Fitting a minibinder to the helices of an Ead/Ea22-like protein

How do you cover a patch of oily side chains that has charges scattered around it? A binder has to match the shape of the nonpolar part without burying a charge that lacks a partner. That is the problem posed by our target, an Ead/Ea22-like family protein from Enterobacteriaceae, whose mostly helical site mixes leucines and a tryptophan with acidic and basic residues.

The target sequence, which may be one domain of the protein, is: MSNIDKQKLREEFKMMQECYSDPADRERQVIYIAAEALLDELEAKGKSIDFLKDQLAQLANFNPDWDKLEAATDSLREHMAKLSSTEKRIAELEAREVVLPSTQDVHPLGPQSAKIFCEFHRSIVNRCTDEIRKVGVKVSIKGN

We start from this 86-residue minibinder: QTKKENKEKEEKFRAILNSALKSKLLEILKRVDDSDDEDEQERLLETAVELIEQFLPLVKKVDEAVAADSEDEEEELFEEIEELLR

This is the structural model for those sequences.
Amino acid sequence: MSNIDKQKLREEFKMMQECYSDPADRERQVIYIAAEALLDELEAKGKSIDFLKDQLAQLANFNPDWDKLEAATDSLREHMAKLSSTEKRIAELEAREVVLPSTQDVHPLGPQSAKIFCEFHRSIVNRCTDEIRKVGVKVSIKGN
Amino acid sequence: QTKKENKEKEEKFRAILNSALKSKLLEILKRVDDSDDEDEQERLLETAVELIEQFLPLVKKVDEAVAADSEDEEEELFEEIEELLR
């Protein structure tokens, strides 16, 4: 998933957090907070991998500086531990089951404005379900 | 004279270890670059760090084996290097 795709998803999840800011919507808001947290951890994992690659590449050109390599070992192990911790947090977030509200409309025979609102809500829930699944979070829709 | 010979032996063993470690690290890093799987990349990076940790004690053994001027210890060290490279 490209950096542009991740930024688009982050903006979407922030918008949904604002849409559900009322206390009555707290359960929905928590879902998008968790989705944004998963994106943060995925970015942290990628940055840690890139950092370790760059450090090891620099060390591979150490010739003949074994003292520098020995001094760097603790730092390398610290960053490997950070990467492992990030992976554990990602696994925890991916294991969470997220249940979105039903996409069923209020009533199809209601006023035109109510019908348009229900269609808009269904479209948002379906789009958010697809976007959340792209980051690996399990999503189910209540009543399906 | 013996001191000069020991320094030359030490430099030779260290050059062998430098070349071997560099070759192995670059191979691992190429595999990391070729991979699209971050879990595989993490395993490869762990392997690279483990390899460094295996070579560091061998560098210290070079000083000991050369200082002892023992052909048996130098041969054992060379065998350890060959086993690590396999």

Every structure and binding outcome here is a computational prediction, and none has been measured. Substitutions always belong to the binder, whose first two helices face the target. Each variant is made from the baseline, the best design so far, and compared with it.

We begin with Glu42Ile. This second-helix glutamate rests against the target's Leu83, close to the like charge of target Glu87. The variant ranks higher and becomes the baseline. Isoleucine packs against target Ile49, Leu83 and Glu87, while binder Glu38 gains a salt bridge to target Lys45. The likely benefit is twofold: less repulsion and more nonpolar contact.

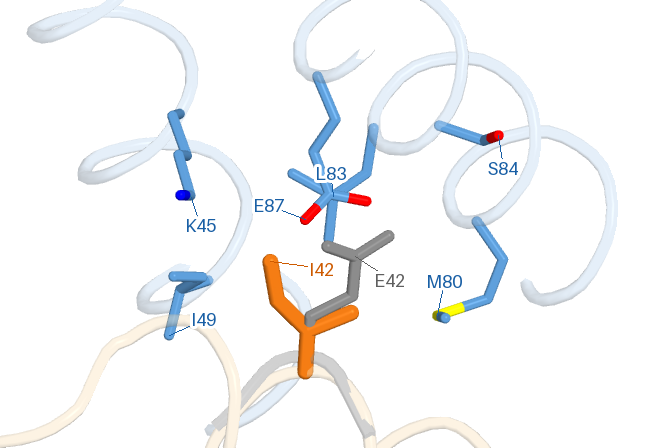
Glu42Ile near target Ile49, Leu83 and Glu87, with the old side chain gray, the new one orange and target residues blue. Throughout, dashed lines are the polar contacts of just the one model drawn; a bond that most other predictions lack is treated as absent in the text.

Next come Leu17Val, Leu25Trp and Leu56Thr. On the target, the first leucine touches Trp66, the second Ala60, and the third Trp66 and Glu70. The combination ranks far lower and is dropped. The new tryptophan reaches target Leu59, Ala60 and Leu69, but the threonine loses Trp66. Crowding or lost nonpolar cover could be responsible.

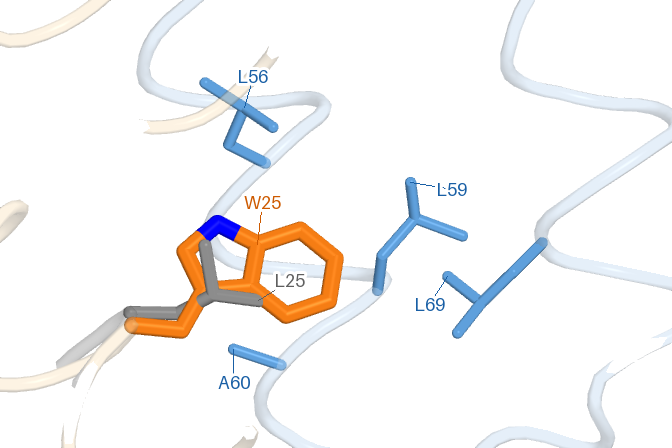
Leu25Trp among target Leu56, Leu59, Ala60 and Leu69.

Now take Asp39Tyr, Ile42Ser, Val49Thr and Val59Ile. The aspartate pairs with target Lys45, the isoleucine covers target Ile49, Leu83 and Glu87, and the valines meet target Leu76 and Arg77, and Trp66, respectively. This set is computed to be strongly unfavorable, so the baseline stays. The Lys45 pairing goes, serine keeps only a hydrogen bond to Glu87, and threonine shifts to target Met80. Putting hydroxyls on nonpolar surface is one plausible cost.

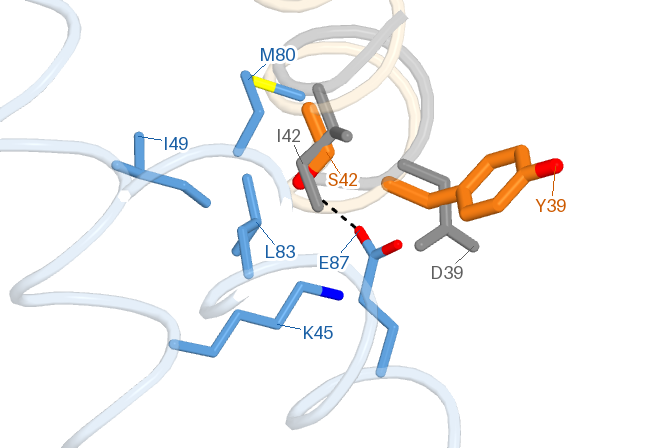
Ile42Ser and Asp39Tyr beside target Lys45, Ile49, Leu83 and Glu87.

Leu21Val shortens a first-helix residue that lies against target Trp66. It ranks lower and is set aside. Valine makes no lasting target contact, and binder Leu17 and Phe55 also let go of the tryptophan. Leucine's reach seems to support this whole cluster.

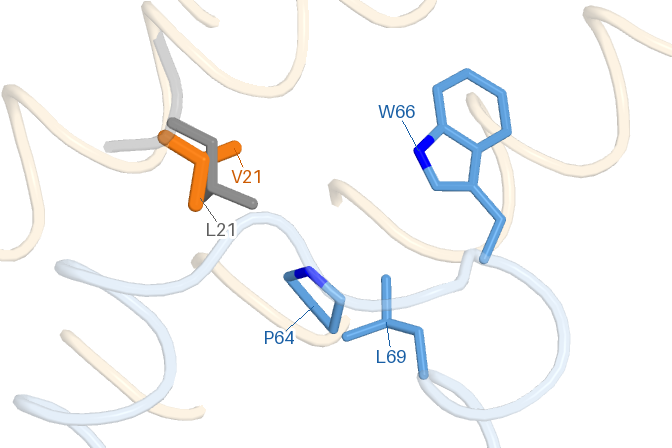
Leu21Val with target Pro64, Trp66 and Leu69.

Gln41Lys adds a charge where glutamine leans on target Ile49. The ranking hardly moves, and we keep glutamine. Lysine touches the same residue, presumably because either side chain can offer its methylene groups.

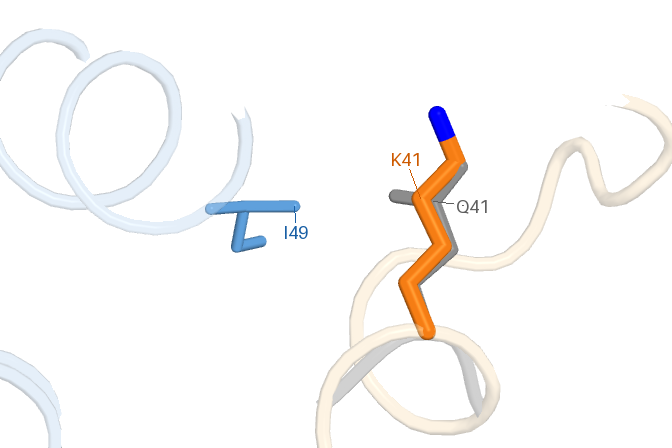
Gln41Lys next to target Ile49.

Along the second helix, we have Glu46Asp, Val49Ile and Ile52Met. The glutamate pairs with target Arg77 and touches Met80, the valine meets target Leu76 and Arg77, and the isoleucine meets target Leu69. Together they are computed to be favorable, and all are carried forward. Aspartate keeps the salt bridge, the new isoleucine adds Met80, and methionine lies against target Leu59 and Thr73. Better filling of the space between the target's helices is a reasonable explanation, though no one substitution can claim it.

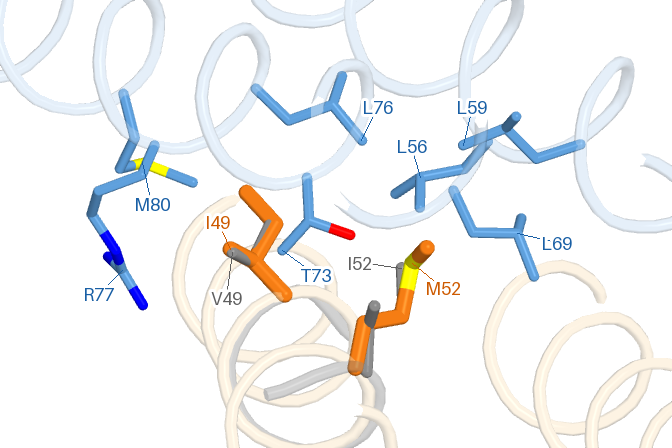
Ile52Met and Val49Ile with target Leu59, Leu69, Thr73, Leu76, Arg77 and Met80.

Lys22Ser trims a first-helix lysine that rests on target Ala60. The variant ranks about level and is not adopted. Serine still touches Ala60 and forms hydrogen bonds to its backbone and to target Asn63. Such bonds may simply replace ones to water.

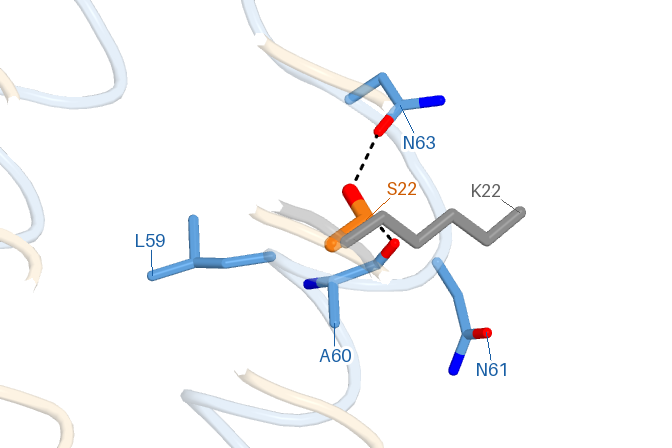
Lys22Ser near target Ala60, Asn61 and Asn63.

Arg14Lys exchanges basic residues where the arginine only grazes target Trp66. The effect is computed to be neutral, leaving the baseline unchanged. Lysine does settle against the ring, but this peripheral contact appears to count for little.

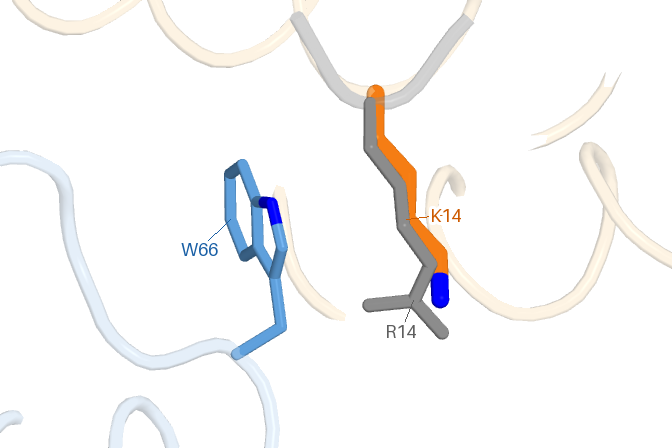
Arg14Lys beside target Trp66.

Consider Lys22Arg, Leu25Tyr and Glu38Ser. The first two positions touch target Ala60, while the glutamate lies on target Ile49 and pairs with Lys45. This variant ranks much lower and is discarded. Arginine gains hydrogen bonds to the target's Ala60 backbone and Asn61, tyrosine moves to target Leu56, and serine reduces the salt bridge to a hydrogen bond. Either the bulky ring or the lost charge could be at fault.

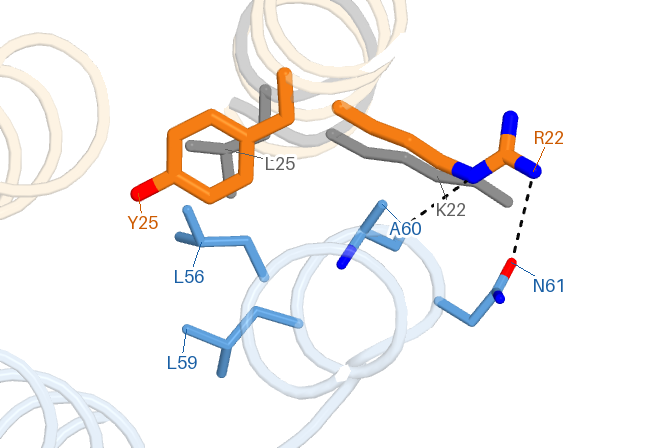
Lys22Arg and Leu25Tyr along target Leu56, Ala60 and Asn61.

Leu29Val, Val32Ile, Leu56Ile and Val59Ala are all nonpolar exchanges. In that order, the old residues touch the target's Leu56 and Ala57; Lys53; Leu69, Glu70 and Thr73; and Trp66. The variant ranks higher, and the baseline takes all four. They mostly keep their partners, but binder Met52 gains target Leu56, binder Phe55 gains target Leu69, and binder Lys60 pairs with target Asp67. The reshaped surface may let the helices seat more closely.

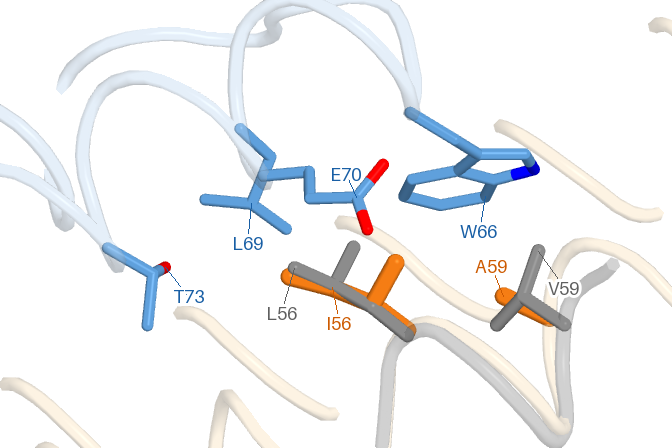
Leu56Ile and Val59Ala facing target Trp66, Leu69, Glu70 and Thr73.

Leu26Asn puts a polar group where leucine touches target Ala60. The ranking is essentially unchanged, and leucine stays. Asparagine scarcely reaches the alanine, suggesting that this contact is dispensable.

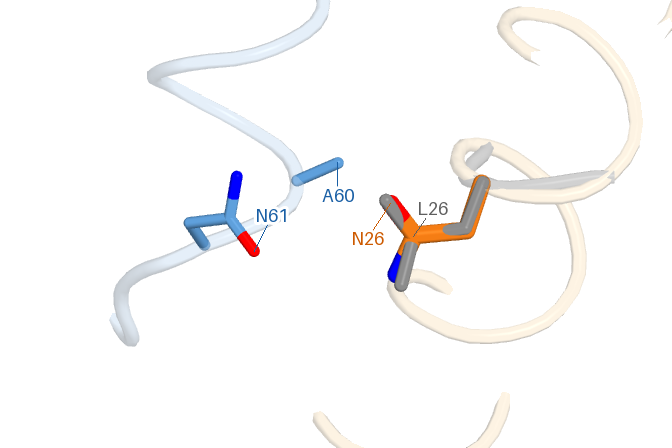
Leu26Asn near target Ala60 and Asn61.

Of Lys9Arg, Asn18Ala and Phe78Glu, only the asparagine starts in steady contact with the target, at Asn63 and Trp66. The set is computed to be unfavorable and is left behind. Alanine only brushes Trp66, and binder Met52 loses target Leu56 and Leu59. The lost packing may matter, or a charge replacing the third-helix phenylalanine may disturb the binder's own fold.

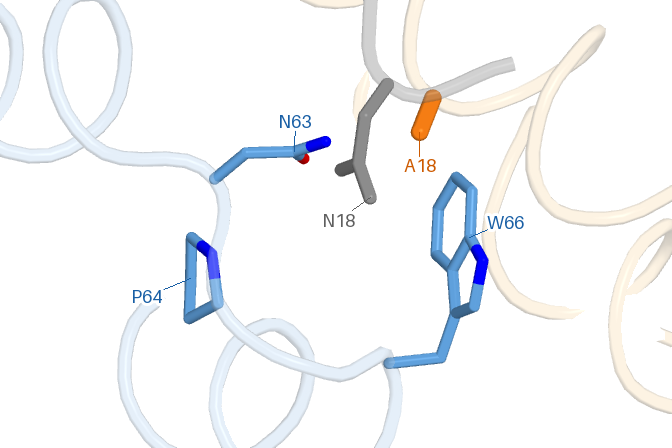
Asn18Ala with target Asn63, Pro64 and Trp66.

We turn to Leu25Phe, Gln41Arg, Ala59Arg and Asp63Arg. The leucine covers target Leu56 and Ala60, the glutamine touches target Ile49, and the other two meet target Trp66, the aspartate through a hydrogen bond. The result ranks far below the baseline, which stands. Binder Arg41 and Arg59 form salt bridges to target Asp50 and Asp67, but binder Arg63 loses contact and phenylalanine gives up Leu56. The new charge pairs apparently cannot offset the disruption.

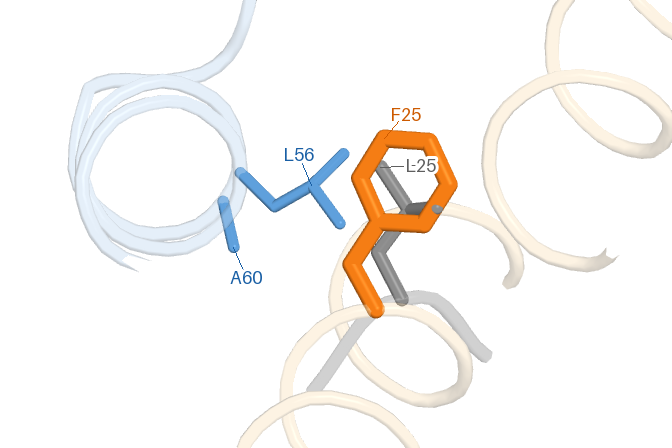
Leu25Phe against target Leu56 and Ala60.

Asn18Tyr, Ile32Tyr and Ala48Ile enlarge residues that touch, respectively, the target's Asn63 and Trp66, Lys53, and Leu56. They are computed to be very unfavorable and are not kept. Binder Tyr18 makes backbone hydrogen bonds and packs on target Phe62, Pro64 and Trp66, yet binder Val29 loses target Leu56 and Ala57. The added bulk may prop the surfaces apart.

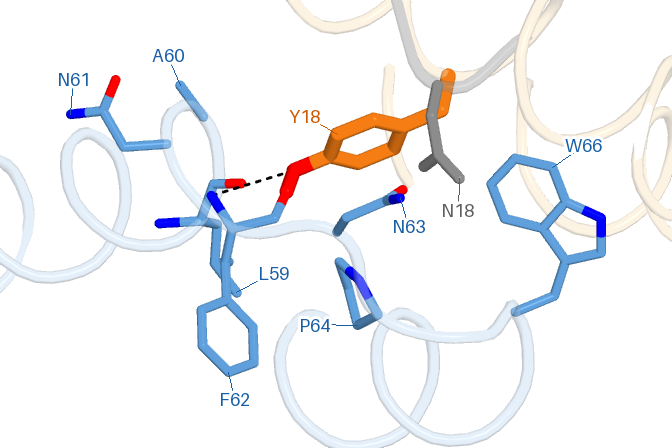
Asn18Tyr beside target Leu59, Phe62, Pro64 and Trp66.

In Ile42Leu, Leu45Lys and Ala59Leu, the old residues sit on the target's Ile49 and Leu83, Ile49 and Leu52, and Trp66. This variant ranks far lower and is rejected. No reliable bound arrangement is predicted, so its contacts cannot tell us why. On chemical grounds, one suspect is the lysine placed against nonpolar surface.

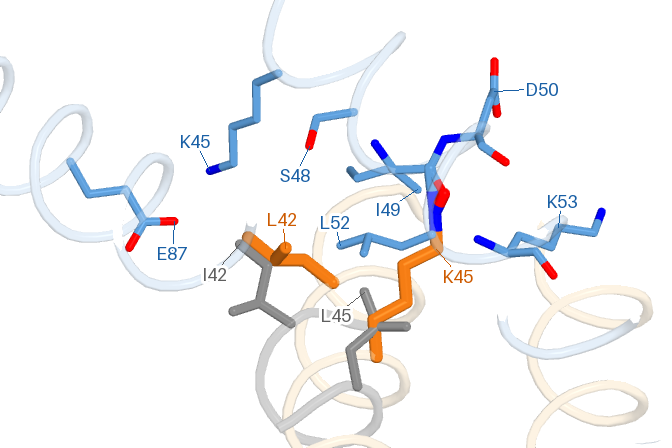
Leu45Lys and Ile42Leu with target Ile49, Leu52 and Glu87.

Glu79Ala removes a third-helix charge that has no steady target partner. It ranks about the same, and the baseline holds. Alanine also stays clear of the target, which probably explains the indifference.

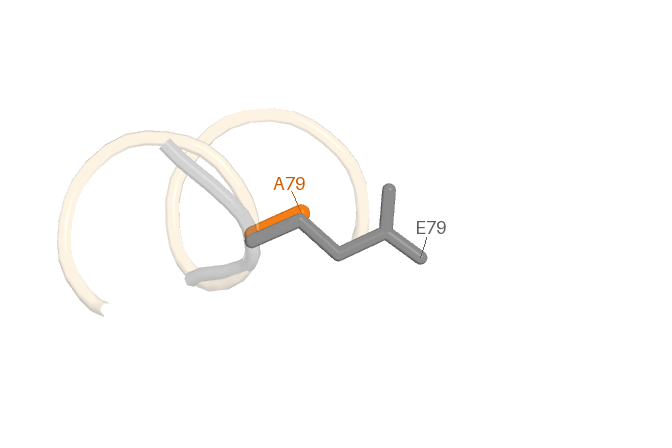
Glu79Ala, with no target residue close enough to be drawn.

Leu26Ile moves the branch point of a leucine touching target Ala60. It is computed to be unfavorable, so leucine remains. Isoleucine barely meets Ala60, and binder Arg14 and Asn18 leave target Trp66, although other residues pick it up. Asparagine lost the same Ala60 packing without penalty, so branching next to the backbone may instead be shifting the helix.

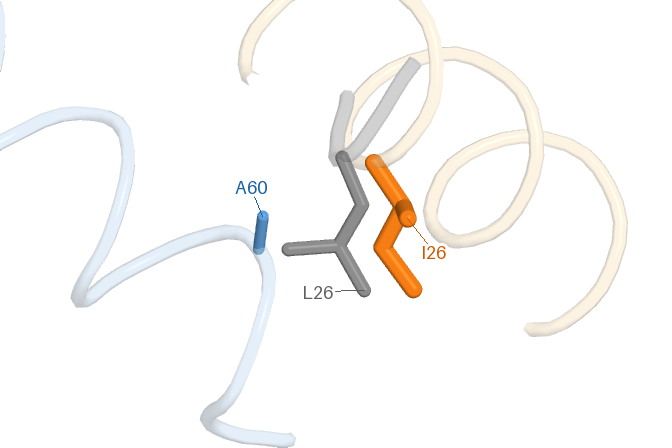
Leu26Ile next to target Ala60.

The best design therefore carries Leu29Val, Val32Ile, Glu42Ile, Glu46Asp, Val49Ile, Ile52Met, Leu56Ile and Val59Ala. It ranks far above the start, and its interface is predicted with confidence.

Its sequence is: QTKKENKEKEEKFRAILNSALKSKLLEIVKRIDDSDDEDEQIRLLDTAIELMEQFIPLAKKVDEAVAADSEDEEEELFEEIEELLR

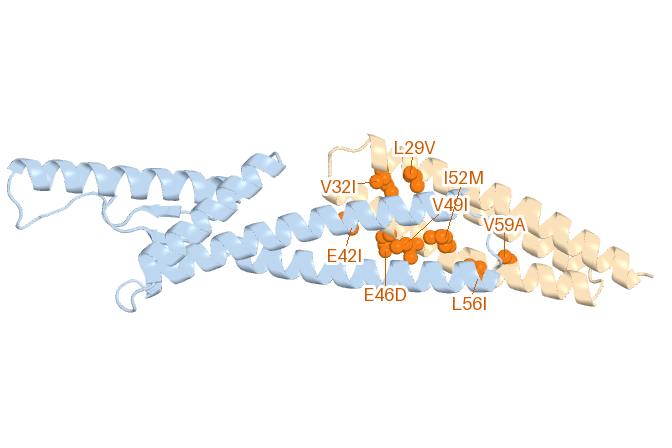
The final complex, with the target pale blue, the binder pale orange and side chains that differ from the start as orange spheres.

So what does this target want? The predictions favor aliphatic side chains along its nonpolar stretch: binder Ile42 and Leu45 on target Ile49, binder Ile49 on target Leu76 and Met80, and binder Leu25, Val29 and Met52 around target Leu56. Near target Trp66 and Leu69, they favor leucine's length at binder position 21, with binder Phe55, Ile56 and a small residue at 59. Complementary charges line the edges, with binder acids facing target Lys45, Lys53 and Arg77, and binder Lys60 facing target Asp67 and Glu70.

The predictions argue against glutamate at binder position 42, valine at 21 and isoleucine at 26, each tested alone. Aromatic rings at binder position 25, larger residues at 59, and polar groups at 45, 49 or 56 also look unfavorable, though these appear only in combinations. Above all, the predictions favor well-fitted nonpolar packing over extra hydrogen bonds and salt bridges gained at its expense.